Student: A glutamate on a helix of bacterial arsenate reductase lies among side chains from both halves of an antibody Fv.

The target is: MTATHCATIYHNPRCGTSRTTLQALQDAGYAPTIIEYLKTPPTRAELASLIAQAGLSVREAVRAKEALYQELKLDDPQVSDDALLDAMIAHPILINRPFVVTGKGVRLCRPADLVKEIL

The starting Fv is: VH: QVQLVQSGAEVKKPGSSVKVSCKASGGTDDDFVDHWVRQAPGQGLEWMGIILAIEGVAYYNQRFKGRVTITADESTSTAYMELSSLRSEDTAVYYCARLVLDGDTGRWRYVWGQGTLVTVSS VL: DIVMTQTPLSLSVTPGQPASISCRSSQSFLYFRGNTDLHWYLQKPGQSPQLLIYEVSNRDSGVPDRFSGSGSGTDFTLKISRVEAEDVGVYYCMQDHKLRRTFGQGTKLEIK

Predicted starting complex, target first:
């Protein structure tokens, strides 16, 4: 695993998709920087940049399967992008995962196979 | 389906503390939102607070300021409510309620525990 | 804190007759779709509370259509078009604005 390109994964070790994506990076010869975003969350600017580079809307970056998503009523389609970003920064569990950054781009690897597009 | 099972009834003396547990079974959530509500005999429902399990952050009804502590152990899907400096007025049934996503229907619903009677008597 | 005030606190109703329960909040709460953070619960004797109406006017699954909710701003109403024996219990309005909850005092419904 020499001459590997740099990669970063925004990882939740309790998430199966996140673990599968990490394994796929390692199997492809990457030694990724692992950011446990629940402990070391991105800044608002960093998160906005990840979303934009992944080609996503802000809403697509929100993890709708969280109880907090429903408790905060974020499912309302009129909730602004700024409000969704603020919610994700205040509550990092709402950030969908895993985001992966390589020299070839950024993907939200859900499903995990999307990582292959940036290997 | 998720069911919430609370710890059993307790009899406590004034000035002591009580800790009630609320454990999910029949499903697995590694993150959850849990509310605590109590009901004194013949009285209405009183919201005590909320725990955001993965963040470990709780918010409380100010009427209980300093006396209630709500915690969670997400690895066991268990929430805890501890009420200190008990008074006779704290005699009540204590409920937990948890917001759960039904995977089959995609609908969110609150599941309530069975309630835990705490009796505070001299 | 938001205070929820229910009236009446007790109702005694002949079966088949309508009932109406009012709930007033100390401050207005609005949701982006015009919905509000106001819900209705029924606690039947010896049971945990159960949801009847969410977001002012939406019946929960399995709730008979004789139950309806309405209102806006600070004033909300639960109506039962024809009270049946199974409707006995205590009715609570509840708000869940900004991660916090407040219940009204409850309205006890009894059959004459």

How are edits judged?

Tutor: Structures and outcomes alike come from computer predictions of the interface, without any measurement. Your glutamate is Glu71. Numbering is sequential along each chain; binder residues carry VH or VL, and the rest belong to the target.

Student: VL Arg101 grazes Glu71. Does editing VL arginine 101 to isoleucine favour or disfavour binding?

Tutor: It disfavours predicted binding relative to the incumbent, our best design so far. No reliable pose emerges, but positive charge near Glu71 may matter.

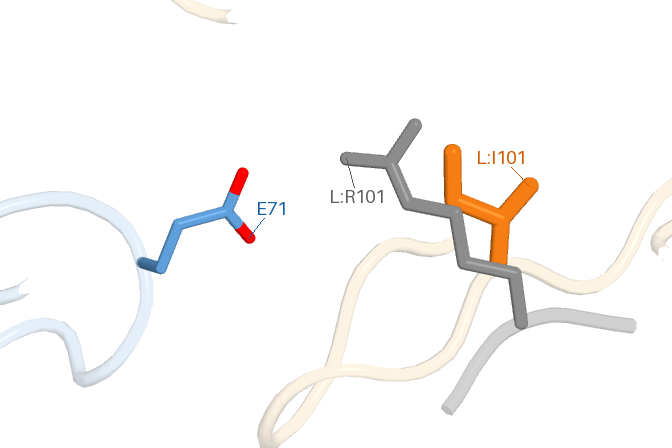
VL arginine 101 to isoleucine near Glu71, with the old side chain gray, the new orange and the target blue. These views use one predicted model apiece and draw its polar contacts as dashes; the discussion ignores those that don't recur across predictions.

Student: VL Tyr31 brushes Leu72 and Leu74. Would VL tyrosine 31 to asparagine compromise the hold?

Tutor: Yes, a looser hold is expected. The pose is uncertain, and those faint contacts hardly explain the loss.

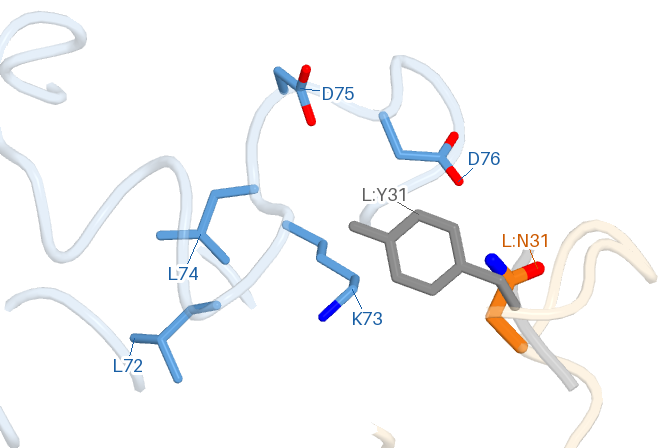
VL tyrosine 31 to asparagine, beside the target stretch from Leu72 to Asp76.

Student: VH Leu101 has no steady contact, while VL Asp37 salt-bridges Lys73. VH leucine 101 to aspartate with VL aspartate 37 to glutamine would impair recognition. True?

Tutor: True, predicted recognition suffers, with no dependable pose. Losing the charge pair is a plausible cause, but neither edit is isolated.

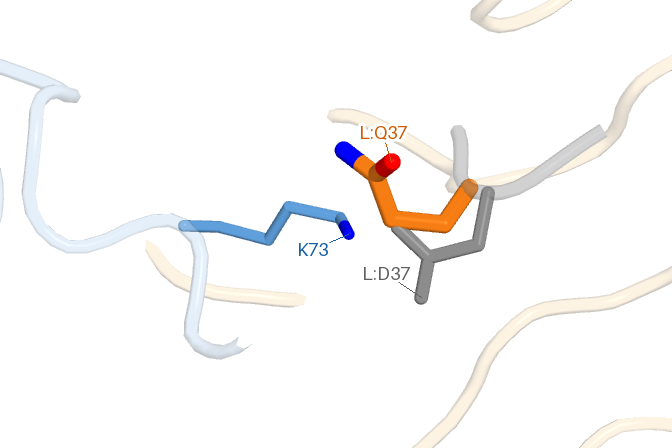
VL aspartate 37 to glutamine, beside Lys73.

Student: VL Arg33 salt-bridges Asp76. True or false: VL arginine 33 to asparagine, with VH leucine 101 to glycine, would favour binding.

Tutor: False; modelled binding weakens and the placement is unclear. The missing bridge could be responsible, or glycine could loosen CDR-H3.

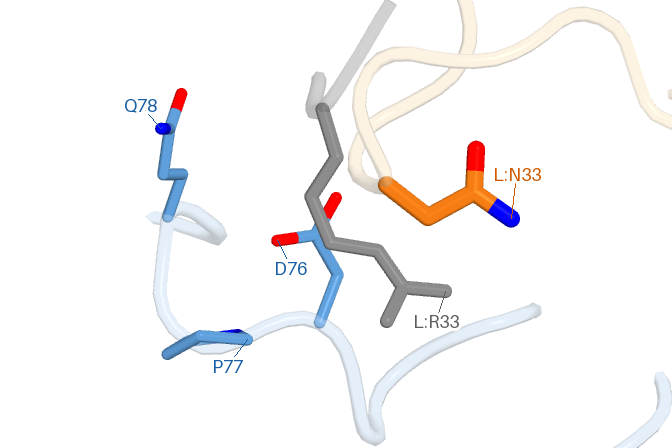
VL arginine 33 to asparagine, with Asp76, Pro77 and Gln78.

Student: Back at the light contact with Glu71, is VL arginine 101 to threonine predicted to strengthen or weaken binding?

Tutor: To weaken it, without a trustworthy pose. Both hydrophobic and small polar replacements fall short, suggesting arginine's charge or reach is useful.

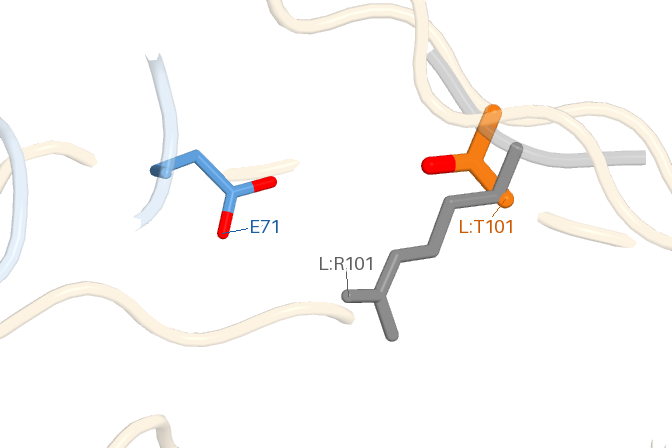
VL arginine 101 to threonine, near Glu71.

Student: VL Asp96 salt-bridges Lys73. Would VL aspartate 96 to lysine strengthen the grip?

Tutor: No, predicted binding stays roughly level. The lysine pairs with Glu71 and VL Glu55 picks up Lys73, while VH His35 loses its hydrogen bond to Glu71. These exchanges may cancel out.

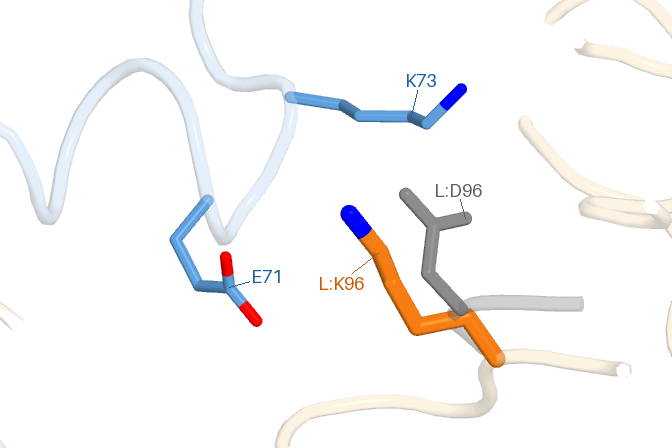
VL aspartate 96 to lysine, with Glu71 and Lys73.

Student: VL Phe32 rests against Asp76 and Val79, beside the bridge from VL Arg33 to Asp76. Does VL phenylalanine 32 to tyrosine with VL arginine 33 to glutamine favour or disfavour binding?

Tutor: Neither, in the prediction. Tyrosine keeps the Val79 contact and glutamine only skims Asp76, so that bridge seems dispensable, at least in this pairing.

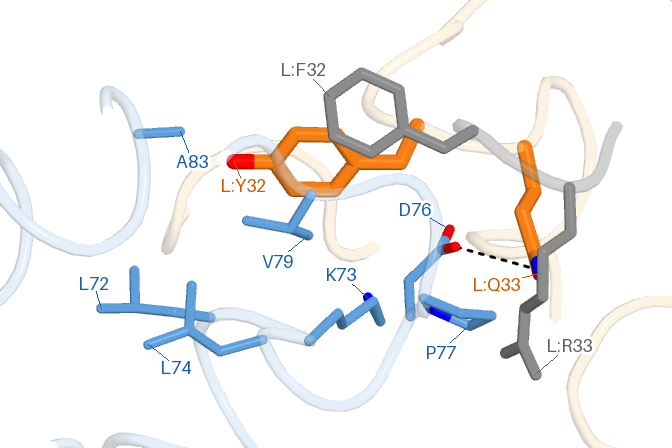
VL phenylalanine 32 to tyrosine and VL arginine 33 to glutamine, near Lys73, Asp76 and Val79.

Student: Would VL aspartate 96 to phenylalanine, replacing that partner of Lys73, compromise the hold?

Tutor: Yes, the computed hold weakens and no clear pose forms. Aspartate and lysine each find an opposite charge here, which a neutral ring presumably cannot make up for.

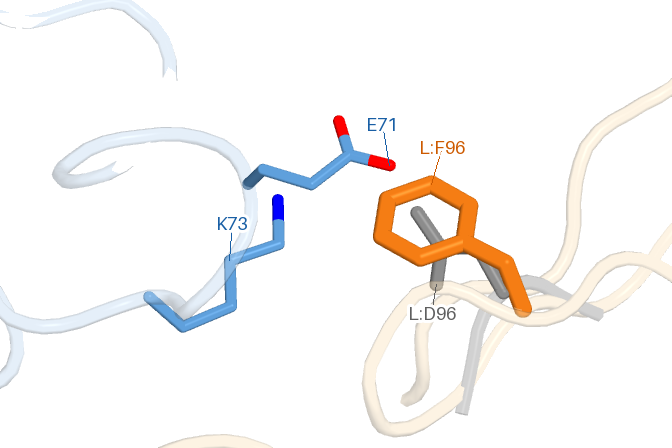
VL aspartate 96 to phenylalanine, with Glu71 and Lys73.

Student: VL Thr36 makes no consistent target contact. VL threonine 36 to lysine would impair recognition. True?

Tutor: Not true; predicted recognition improves. The lysine salt-bridges Asp76, probably because it brings both length and positive charge. This variant replaces the starting design as the incumbent.

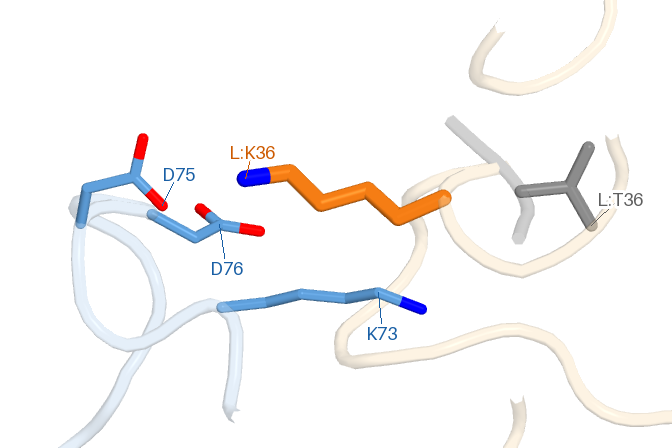
VL threonine 36 to lysine, with Lys73, Asp75 and Asp76.

Student: VH Leu52 leans on Leu68, and VL Phe32 on Val79. True or false: VH leucine 52 to isoleucine with VL phenylalanine 32 to serine would favour binding over the incumbent.

Tutor: False; expected binding is about the same. Isoleucine still meets Leu68, now joined by VH Val33. Serine scarcely reaches Gln78, and VL Lys36 loses its bridge, a loss the added packing may offset.

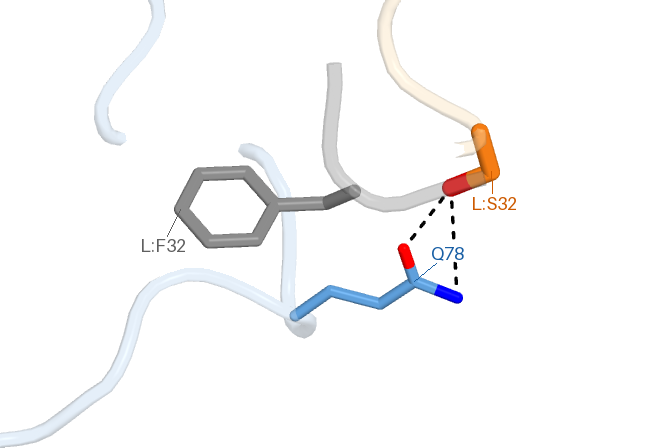
VL phenylalanine 32 to serine near Gln78, with the old binder laid onto the new pose.

Student: At that same Leu68 contact, is VH leucine 52 to tyrosine predicted to strengthen or weaken binding?

Tutor: To weaken it greatly, leaving no credible pose. A spot that accepts leucine or isoleucine may be too tight for a ring.

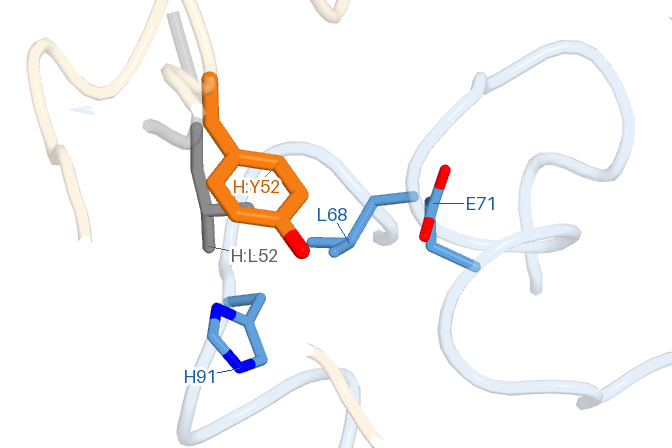
VH leucine 52 to tyrosine, with Leu68, Glu71 and His91.

Student: VH Leu99 lies against Ala67, Gln70 and Glu71, and VL Leu99 against Glu71 and Leu72. Would VH leucine 99 to arginine with VL leucine 99 to tyrosine strengthen the grip?

Tutor: No, the modelled grip is far weaker and the pose unresolved. Larger side chains may crowd the helix, though either edit could be responsible.

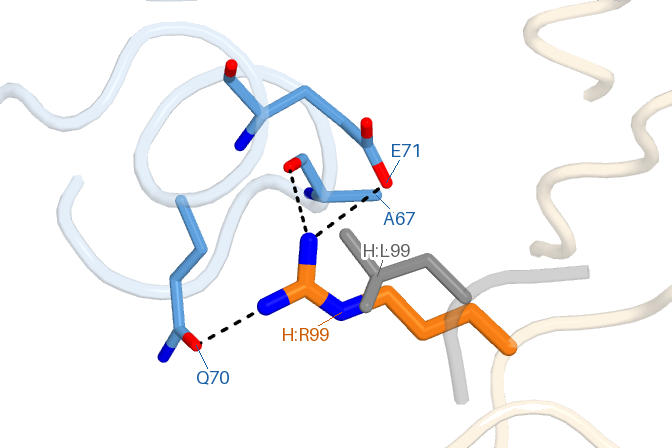
VH leucine 99 to arginine, with Ala67, Gln70 and Glu71.

Student: VH Leu52 touches Leu68, and VH Tyr110 hydrogen-bonds to Glu71. Does VH leucine 52 to phenylalanine with VH tyrosine 110 to histidine favour or disfavour binding?

Tutor: It strongly disfavours predicted binding, with no settled pose. A ring may again crowd Leu68, and histidine may not reach Glu71, but the effects cannot be separated.

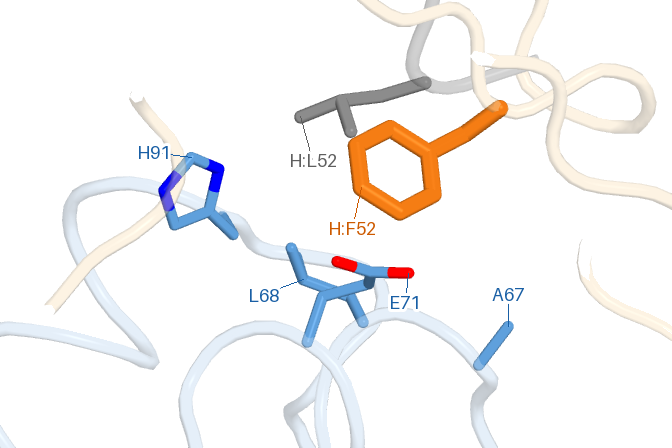
VH leucine 52 to phenylalanine, with Ala67, Leu68, Glu71 and His91.

Student: VH Asp31 sits near the like-charged Glu66, and VH Leu99 contacts Ala67, Gln70 and Glu71. Would VH aspartate 31 to serine with VH leucine 99 to isoleucine compromise the hold?

Tutor: Unlikely; the predicted hold tightens greatly, and both edits join the incumbent. Serine hydrogen-bonds to Glu66 and touches Ile93, while isoleucine keeps leucine's partners. VH Val33 gains Leu68 and VH Trp108 gains Lys65, although VH Ile50 leaves Glu71 and VH Asp29 approaches Glu66. Trading a repulsion for a hydrogen bond may help, as may a better fit against the helix.

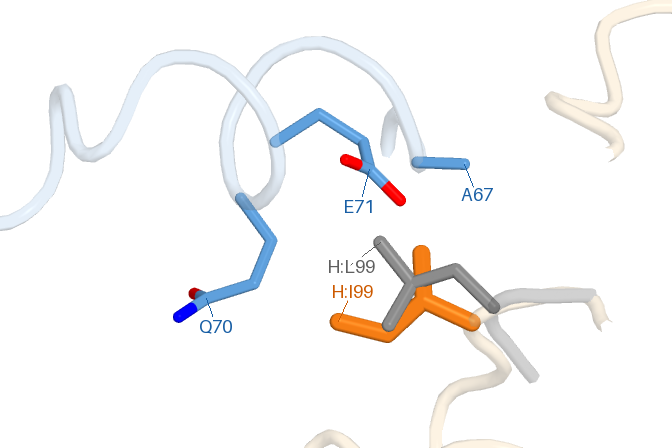
VH leucine 99 to isoleucine, with Ala67, Gln70 and Glu71.

Student: VL Phe32 now just brushes Gln78. VL phenylalanine 32 to serine would impair recognition. True?

Tutor: Not true; computed recognition stays steady. Serine has no stable contact, and VL Lys36 settles against Asp76. The ring apparently contributes little.

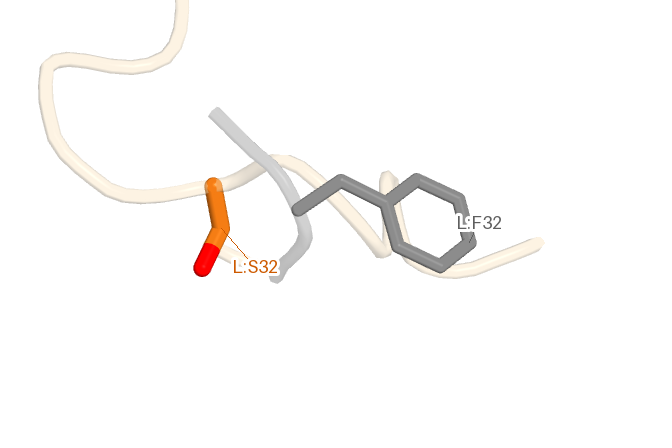
VL phenylalanine 32 to serine, with the old binder laid onto the new pose and no target residue close enough to draw.

Student: VH Ile99 meets Ala67, Gln70 and Glu71, and VL Phe32 still skims Gln78. True or false: VH isoleucine 99 to leucine with VL phenylalanine 32 to serine would favour binding.

Tutor: False; predicted binding declines. Leucine keeps the same partners, VH Ile50 regains Glu71, and serine grazes Asp76 and Gln78. Since the serine edit alone is neutral, suspicion falls on leucine.

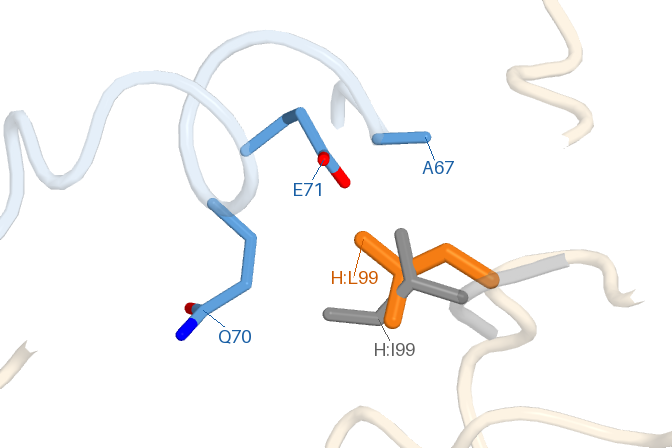
VH isoleucine 99 to leucine, with Ala67, Gln70 and Glu71.

Student: Would VH isoleucine 99 to leucine alone, at those same helix contacts, strengthen the grip?

Tutor: No, the modelled grip weakens. Its partners persist and VH Ile50 regains Glu71, while VH Asp29 leaves Glu66 and VH Asp30 loses a salt bridge to Arg14. This isolates a benefit from isoleucine, whose branching nearer the backbone may seat the Fv differently.

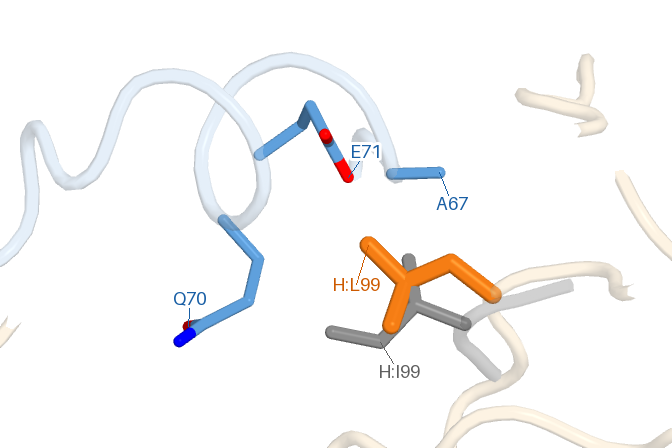
VH isoleucine 99 to leucine, beside Ala67, Gln70 and Glu71.

Student: Which design comes out best overall?

Tutor: The one combining VL threonine 36 to lysine, VH aspartate 31 to serine and VH leucine 99 to isoleucine. It is predicted to bind far better than the start, with moderate confidence in its interface.

Its sequence is: VH: QVQLVQSGAEVKKPGSSVKVSCKASGGTDDSFVDHWVRQAPGQGLEWMGIILAIEGVAYYNQRFKGRVTITADESTSTAYMELSSLRSEDTAVYYCARIVLDGDTGRWRYVWGQGTLVTVSS VL: DIVMTQTPLSLSVTPGQPASISCRSSQSFLYFRGNKDLHWYLQKPGQSPQLLIYEVSNRDSGVPDRFSGSGSGTDFTLKISRVEAEDVGVYYCMQDHKLRRTFGQGTKLEIK

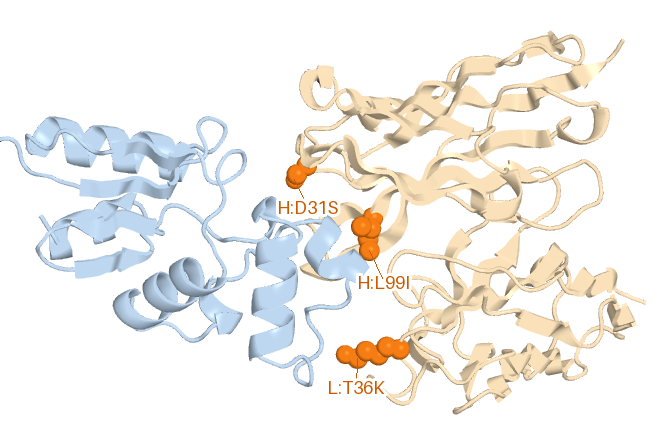
The whole final complex, target pale blue and binder pale orange, with side chains that differ from the start as orange spheres.

Student: What does this target want from a binder?

Tutor: The predictions favour aliphatic side chains against the helix from Ala67 to Leu72: VH Ile99, VH Val33, VH Leu52 and VL Leu99, flanked by the ring of VH Trp108. Glu71 takes hydrogen bonds from VH His35 and VH Tyr110, and Lys73 pairs with the acidic VL Asp37 and VL Asp96.

They also favour keeping VL Arg101 and VL Tyr31, and placing lysine at VL 36, although its Asp76 bridge does not persist in the final model. Small, neutral VH Ser31 appears to suit Glu66, but its own share is uncertain. VL 32 is tolerant.

They argue against rings at VH 52 and VL 96, and against enlarging VH 99 and VL 99 together. Replacing VH Leu101 also looks risky, though that evidence comes only from paired edits.